The target was a bacterial polyketide cyclase: MTEANEFVYTRVLDAPRELVFKVWSEVEHLKNWWGPVGLELGIAKLDFRPGGIFHYNMRSPEGDVMWGRFVYREIIAPEKIVFINSFSNEEGDAVRAPFSAEFPIEILNTVSFIENEGKTTLTLRGAPLNATEEELIFYSGMFESMEQGFGGTFDQLAEYLTKV

The starting binder was a nanobody, numbered sequentially along its chain: ELQLVESGGGLVQAGGSLTVSCAASGFTLSDYYMGWSRQAPGKERELVAGIFRNGIKAYADTVKGRFTISRDNAKNTLYLQMNSLKPEDTAMYYCARGRGDDPYSYGIFYYWGQGTQVTVSG

Here is the predicted structure of the unmutated complex.
Amino acid sequence: MTEANEFVYTRVLDAPRELVFKVWSEVEHLKNWWGPVGLELGIAKLDFRPGGIFHYNMRSPEGDVMWGRFVYREIIAPEKIVFINSFSNEEGDAVRAPFSAEFPIEILNTVSFIENEGKTTLTLRGAPLNATEEELIFYSGMFESMEQGFGGTFDQLAEYLTKV
Amino acid sequence: ELQLVESGGGLVQAGGSLTVSCAASGFTLSDYYMGWSRQAPGKERELVAGIFRNGIKAYADTVKGRFTISRDNAKNTLYLQMNSLKPEDTAMYYCARGRGDDPYSYGIFYYWGQGTQVTVSG
């Protein structure tokens, strides 16, 4: 059931599920596709297990740096990854997004993978955690922008999968 | 040919108000995530406010409730209305443009104007 404040994005990838899952699970792969179009993953540390942390920065061509982190909650290989997604500081603490005081600090993401005929349907869900009503309204208002952003990120994933 | 030209900066007393504006040319302003950043002497540039293509506005926590970003699409002009100004708001204010495809995820601007100085005394 999709709640009014839950973001849902679905993408069919031309690769088997085990490969798609693998490129989410290793920093050497994530460095090639994760993140907004136009930014490059710089520093990245990955502990891919329940309770582990993926802590990374993204660098712009102009030299601006943004930090982010995942805190993994559940990993069911090769079918599902659940993590808390946030912006972070260099020390790894969750912080509010630099562009908005109303963007929720922590988003629960669920990524699921279903294979059919050699292709993988990836579904990403996002639901704010412990968010105020203002934060929920802002988050839902950003769905169009998030579709565009994740669309770009998953274009990078699709392209990367042709190379592995 | 892409240009962002800021104006309207100046000296203002604490508690006062000021509006800065940014004339854009070479592109349609409403097709992009647009915003204002500022840089005080000896500090890093920081995001102040942004306006997304769909018209949603976002503000840094330090200015929320005091500053208002807006745009006039007919004049291809971006505005920042600054109220209840504090000495800490003293900075060079830059108009900036992001990419057209994911403005909030990239909280990072790609093109900048020359800036307009705002100085808050008191």

All structures and effects were computed by modelling and comparing complexes, and none was measured.

The first variant, F109->M, was predicted to bind far more strongly than the starting design and became the incumbent. In CDR3, F109 had grazed target E62 and D64, and methionine grazed only D64. The benefit may have been indirect, since binder R99 gained a salt bridge to target E62 and binder F52 reached target F138.

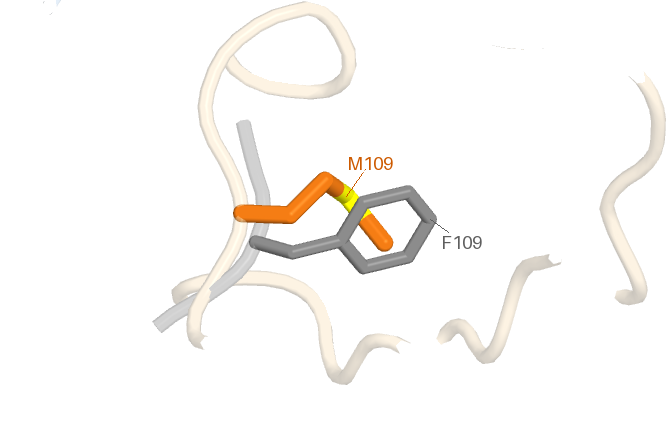
F109->M, with the old side chain gray and the new one orange; target residues, blue in close-ups, are too distant to be drawn here. Here and below, any dashes link polar atoms that lie close in one sampled model; the text follows the consensus of the predictions, so the two can differ.

The model suggested that I56->L with Y106->A enhanced recognition of the target, and both mutations were kept. In CDR2, leucine preserved isoleucine's packing against target F138 and G141 and added M142. In CDR3, alanine still met target F99, so that contact needed no aromatic ring. Binder Y104 also gained a hydrogen bond to target Y56. Neither mutation could be credited alone.

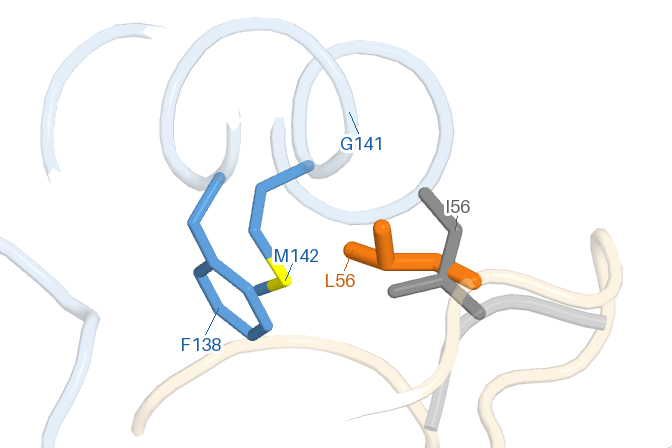
I56->L beside target F138, G141 and M142.

The CDR3 variant R99->Q with D101->Y showed a loss in computed affinity against the incumbent. Arginine had hydrogen-bonded to the backbone of target G38 and lain against G38, L39, S60 and P61, whereas the shorter glutamine only brushed V37 and G38. Tyrosine still touched target S145 but lacked aspartate's hydrogen bonds to it.

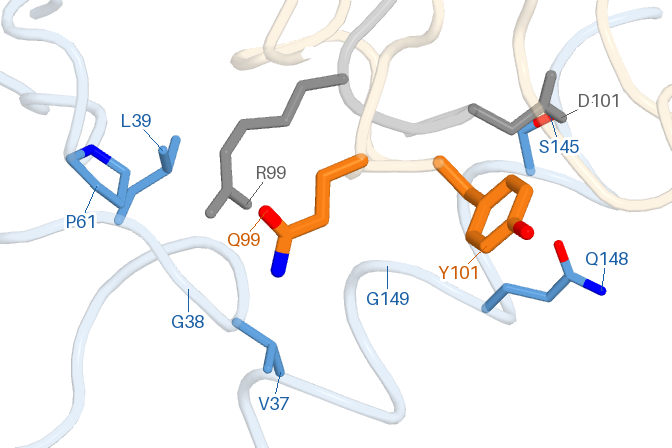
R99->Q and D101->Y among target G38, L39, P61 and S145.

Incorporating A58->Y and R99->I was predicted to reduce affinity sharply. In CDR2, alanine had rested on target F138; tyrosine instead met F99 and S100 and hydrogen-bonded to the P98 backbone. Of arginine's partners, isoleucine retained only target L39. The salt bridge from binder framework K64 to target E102 also disappeared.

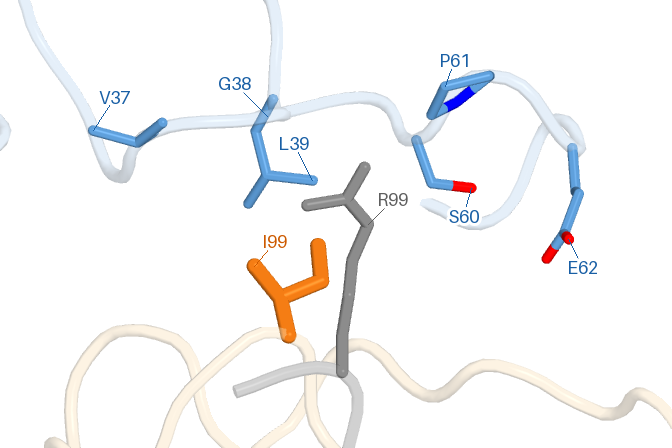
R99->I near target G38, L39, S60 and P61.

The computed effect of L56->I with Y110->S was unfavorable. Isoleucine covered target F138, G141 and M142 just as leucine had. In CDR3, tyrosine had packed against target E62 and hydrogen-bonded to it, while serine scarcely reached it. That loss was a plausible cause, though it was not tested separately.

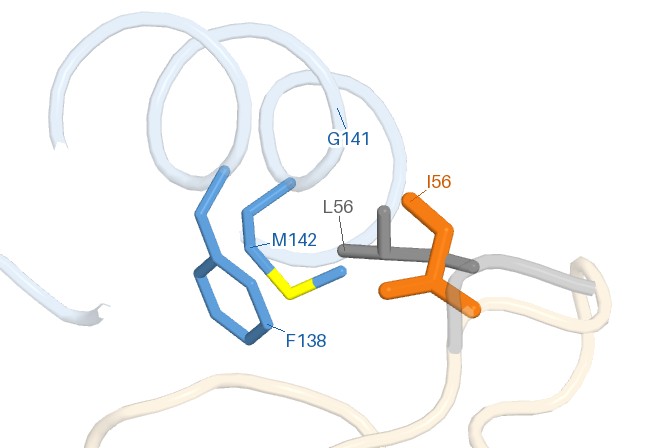
L56->I against target F138, G141 and M142.

What P103->I produced in the model was weaker binding. This CDR3 proline had sat among target F87, F99, F103, M142 and M146. Isoleucine lost F87, although it gained packing and a backbone hydrogen bond at target S145. Binder R53 and R99 also lost hydrogen bonds, suggesting that proline's rigid ring helped position the surrounding interface.

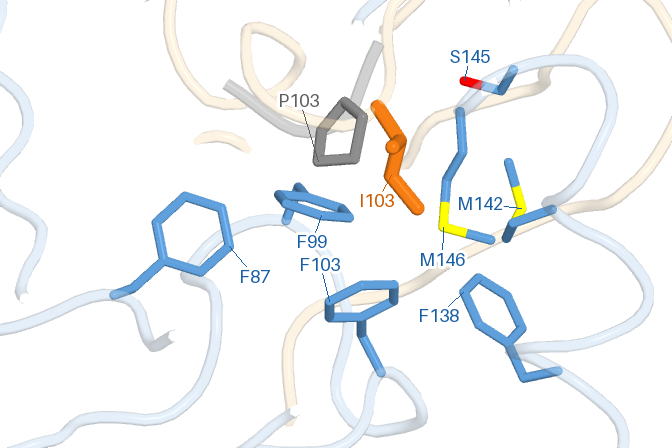
P103->I among target F87, F99, F103, M142 and M146.

The variant carrying R53->Y and G107->R was predicted to bind far more weakly than the incumbent. In CDR2, R53's hydrogen bond to target Q148 gave way to a glancing contact with E144. In CDR3, the new arginine pressed against target M66 and P98, which glycine had only skimmed, while binder Y104 lost its hold on target P36 and Y56.

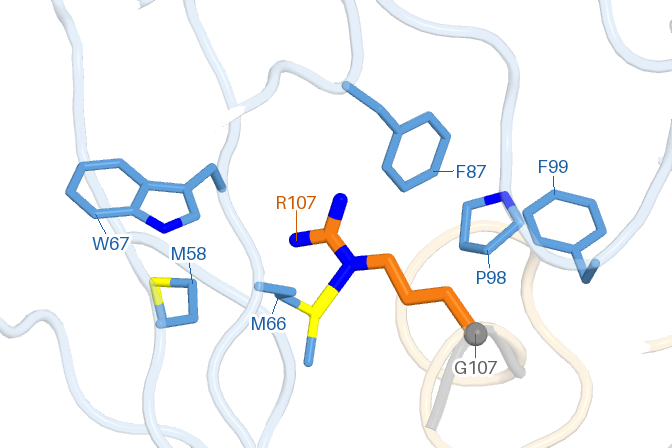
G107->R near target M66, P98 and F99.

Modelling suggested that L56->Y greatly hindered recognition. Tyrosine touched the same target residues as leucine, F138, G141 and M142, so the local contacts did not explain the drop. The larger ring may have altered how the binder sat, since binder Y104 exchanged target P36 and Y56 for F103 and F150.

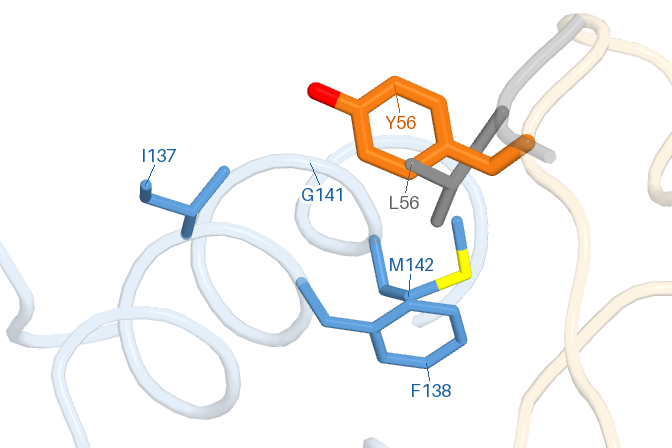
L56->Y beside target I137, F138, G141 and M142.

Variant A106->G showed essentially no change in predicted affinity, and the incumbent kept alanine. Its packing against target F99 was replaced by faint glycine contacts with M66, F87, P98 and F99. Binder A58 picked up target F99, and the methyl group at 106 appeared dispensable.

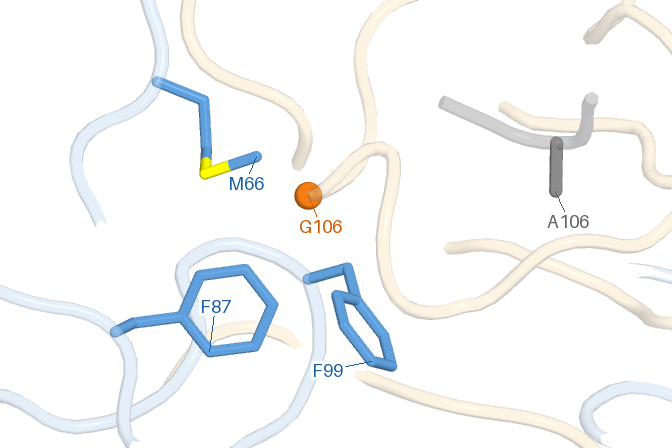
A106->G, with the old binder laid onto the new pose, near target M66, F87 and F99.

Introducing D101->G and A106->F was expected to reduce affinity. Glycine gave up aspartate's hydrogen bonds to target S145. Phenylalanine kept alanine's contact with target F99 and added M142, but binder P103 lost its own contact with F99. A more flexible loop or local crowding could have been responsible.

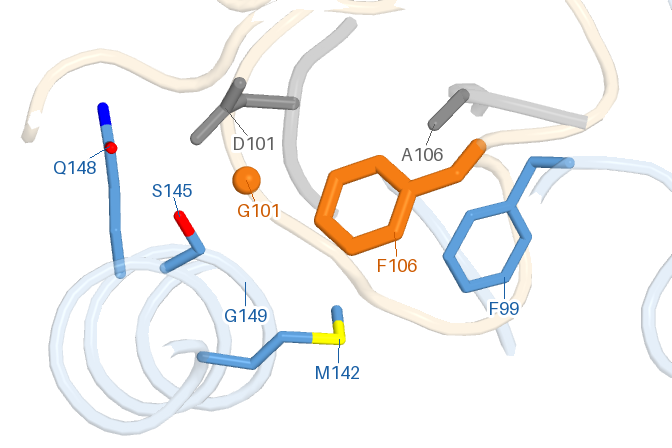
D101->G and A106->F near target F99, M142 and S145.

The modelled effect of R53->S on binding was unfavorable. Arginine had hydrogen-bonded to target Q148, whereas serine made no lasting target contact, and binder Y104 lost its bond to target Y56. As a lone mutation, it suggested that position 53 benefited from a long, basic side chain.

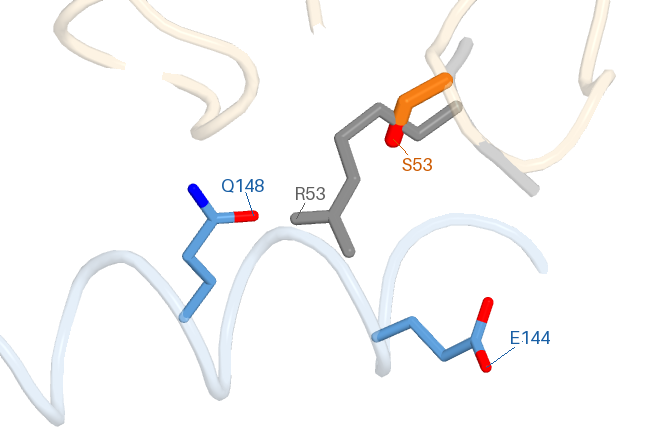
R53->S near target E144 and Q148.

What R53->N and S105->I together produced was much weaker predicted binding. Asparagine lost the bond to target Q148 and only brushed S145. In CDR3, isoleucine settled against target P36 and L39, which serine had hardly touched. Binder R99 meanwhile lost L39 and its bond to target G38, so the added packing may have come at a neighbor's expense.

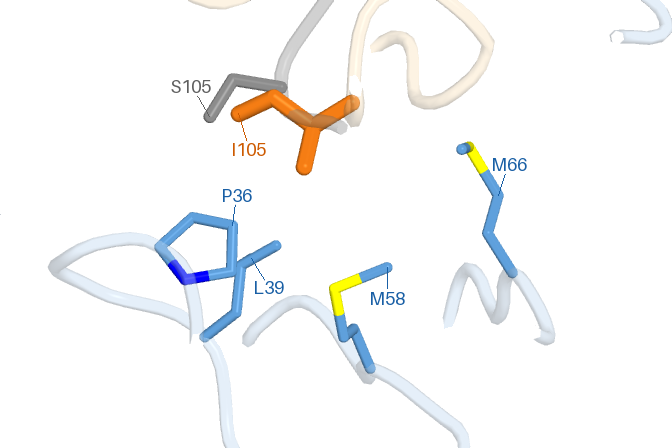
S105->I beside target P36, L39, M58 and M66.

With L56->E and S105->I, the binder was computed to bind far more weakly than the incumbent, and its pose shifted. Glutamate kept target M142 but lost leucine's contacts with F138 and G141, while isoleucine firmed up serine's light contact with target P36. A charge probably suited the nonpolar patch poorly, although S105->I could have shared the blame.

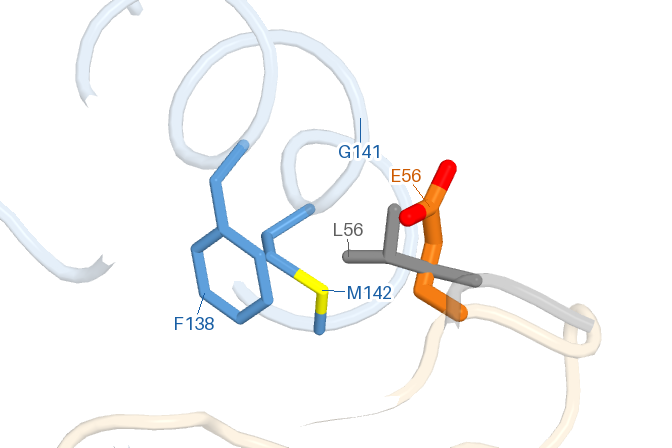
L56->E facing target F138, G141 and M142.

The model suggested that R53->K with G107->W left recognition about the same, so the incumbent stood. Lysine kept the positive charge but only grazed target Q148, without arginine's hydrogen bond. Tryptophan lay against target M66 and P98, where glycine had made little contact. Both mutations may have been tolerated, or their effects may have cancelled.

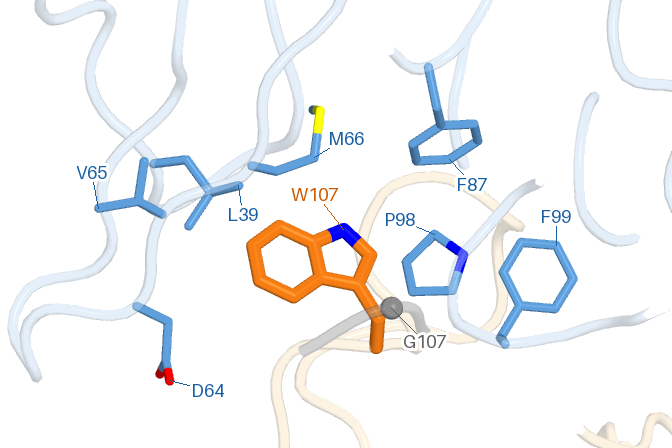
G107->W near target D64, M66, P98 and F99.

Variant R99->K with D101->E brought a gain in predicted affinity and became the incumbent. Lysine kept target G38, L39 and S60, lost P61 and the G38 hydrogen bond, and formed a salt bridge with E62. Glutamate lost aspartate's bonds to target S145 and only skimmed M142, S145 and Q148. The new charge pair was a plausible source of the gain, but neither mutation was isolated.

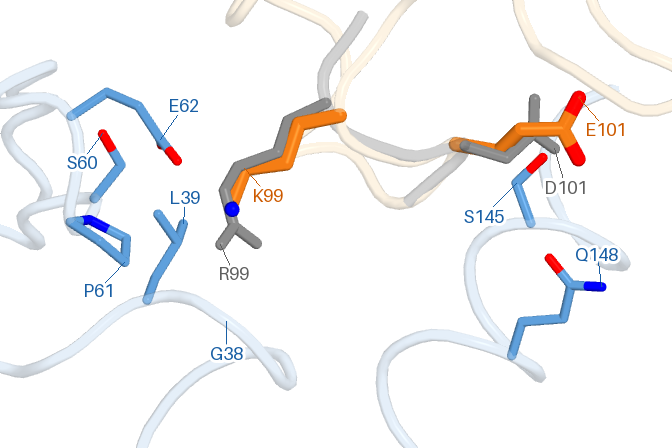
R99->K and D101->E among target G38, L39, S60, E62, S145 and Q148.

The best design carried I56->L, R99->K, D101->E, Y106->A and F109->M, and was predicted to bind far better than the start, with a confidently modelled interface.

Its sequence was: ELQLVESGGGLVQAGGSLTVSCAASGFTLSDYYMGWSRQAPGKERELVAGIFRNGLKAYADTVKGRFTISRDNAKNTLYLQMNSLKPEDTAMYYCARGKGEDPYSAGIMYYWGQGTQVTVSG

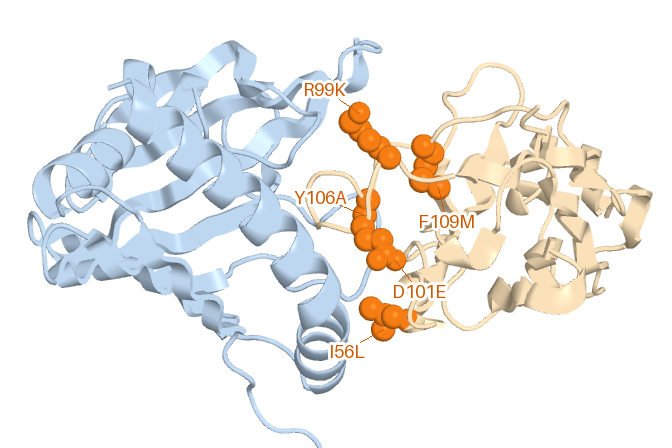
The final complex, with the target pale blue, the binder pale orange and side chains that differ from the start as orange spheres.

The predictions favored a nonpolar core with polar contacts around it. Binder P103 and Y104 carried that core: a rigid proline among the target's phenylalanines and methionines, and a tyrosine that met target W34, P36, M66 and F87 and hydrogen-bonded to Y56. Binder L47, F52 and a small residue at 106 covered target F99, while a medium aliphatic side chain at binder position 56 suited target F138, G141 and M142. Around the core, the models preferred long, basic side chains at binder positions 53 and 99, with K99 (alongside E101) and Y110 engaging target E62. They also preferred methionine to phenylalanine at 109, despite its slight contact.

The predictions disfavored tyrosine at binder position 56, serine at 53 and isoleucine at 103. On the less certain evidence of paired mutations, they also argued against glutamate at 56, tyrosine at 58, uncharged residues at 99, isoleucine at 105, arginine at 107 and serine at 110. Extra packing from a larger side chain often came with lost contacts elsewhere and did not reliably improve predicted binding.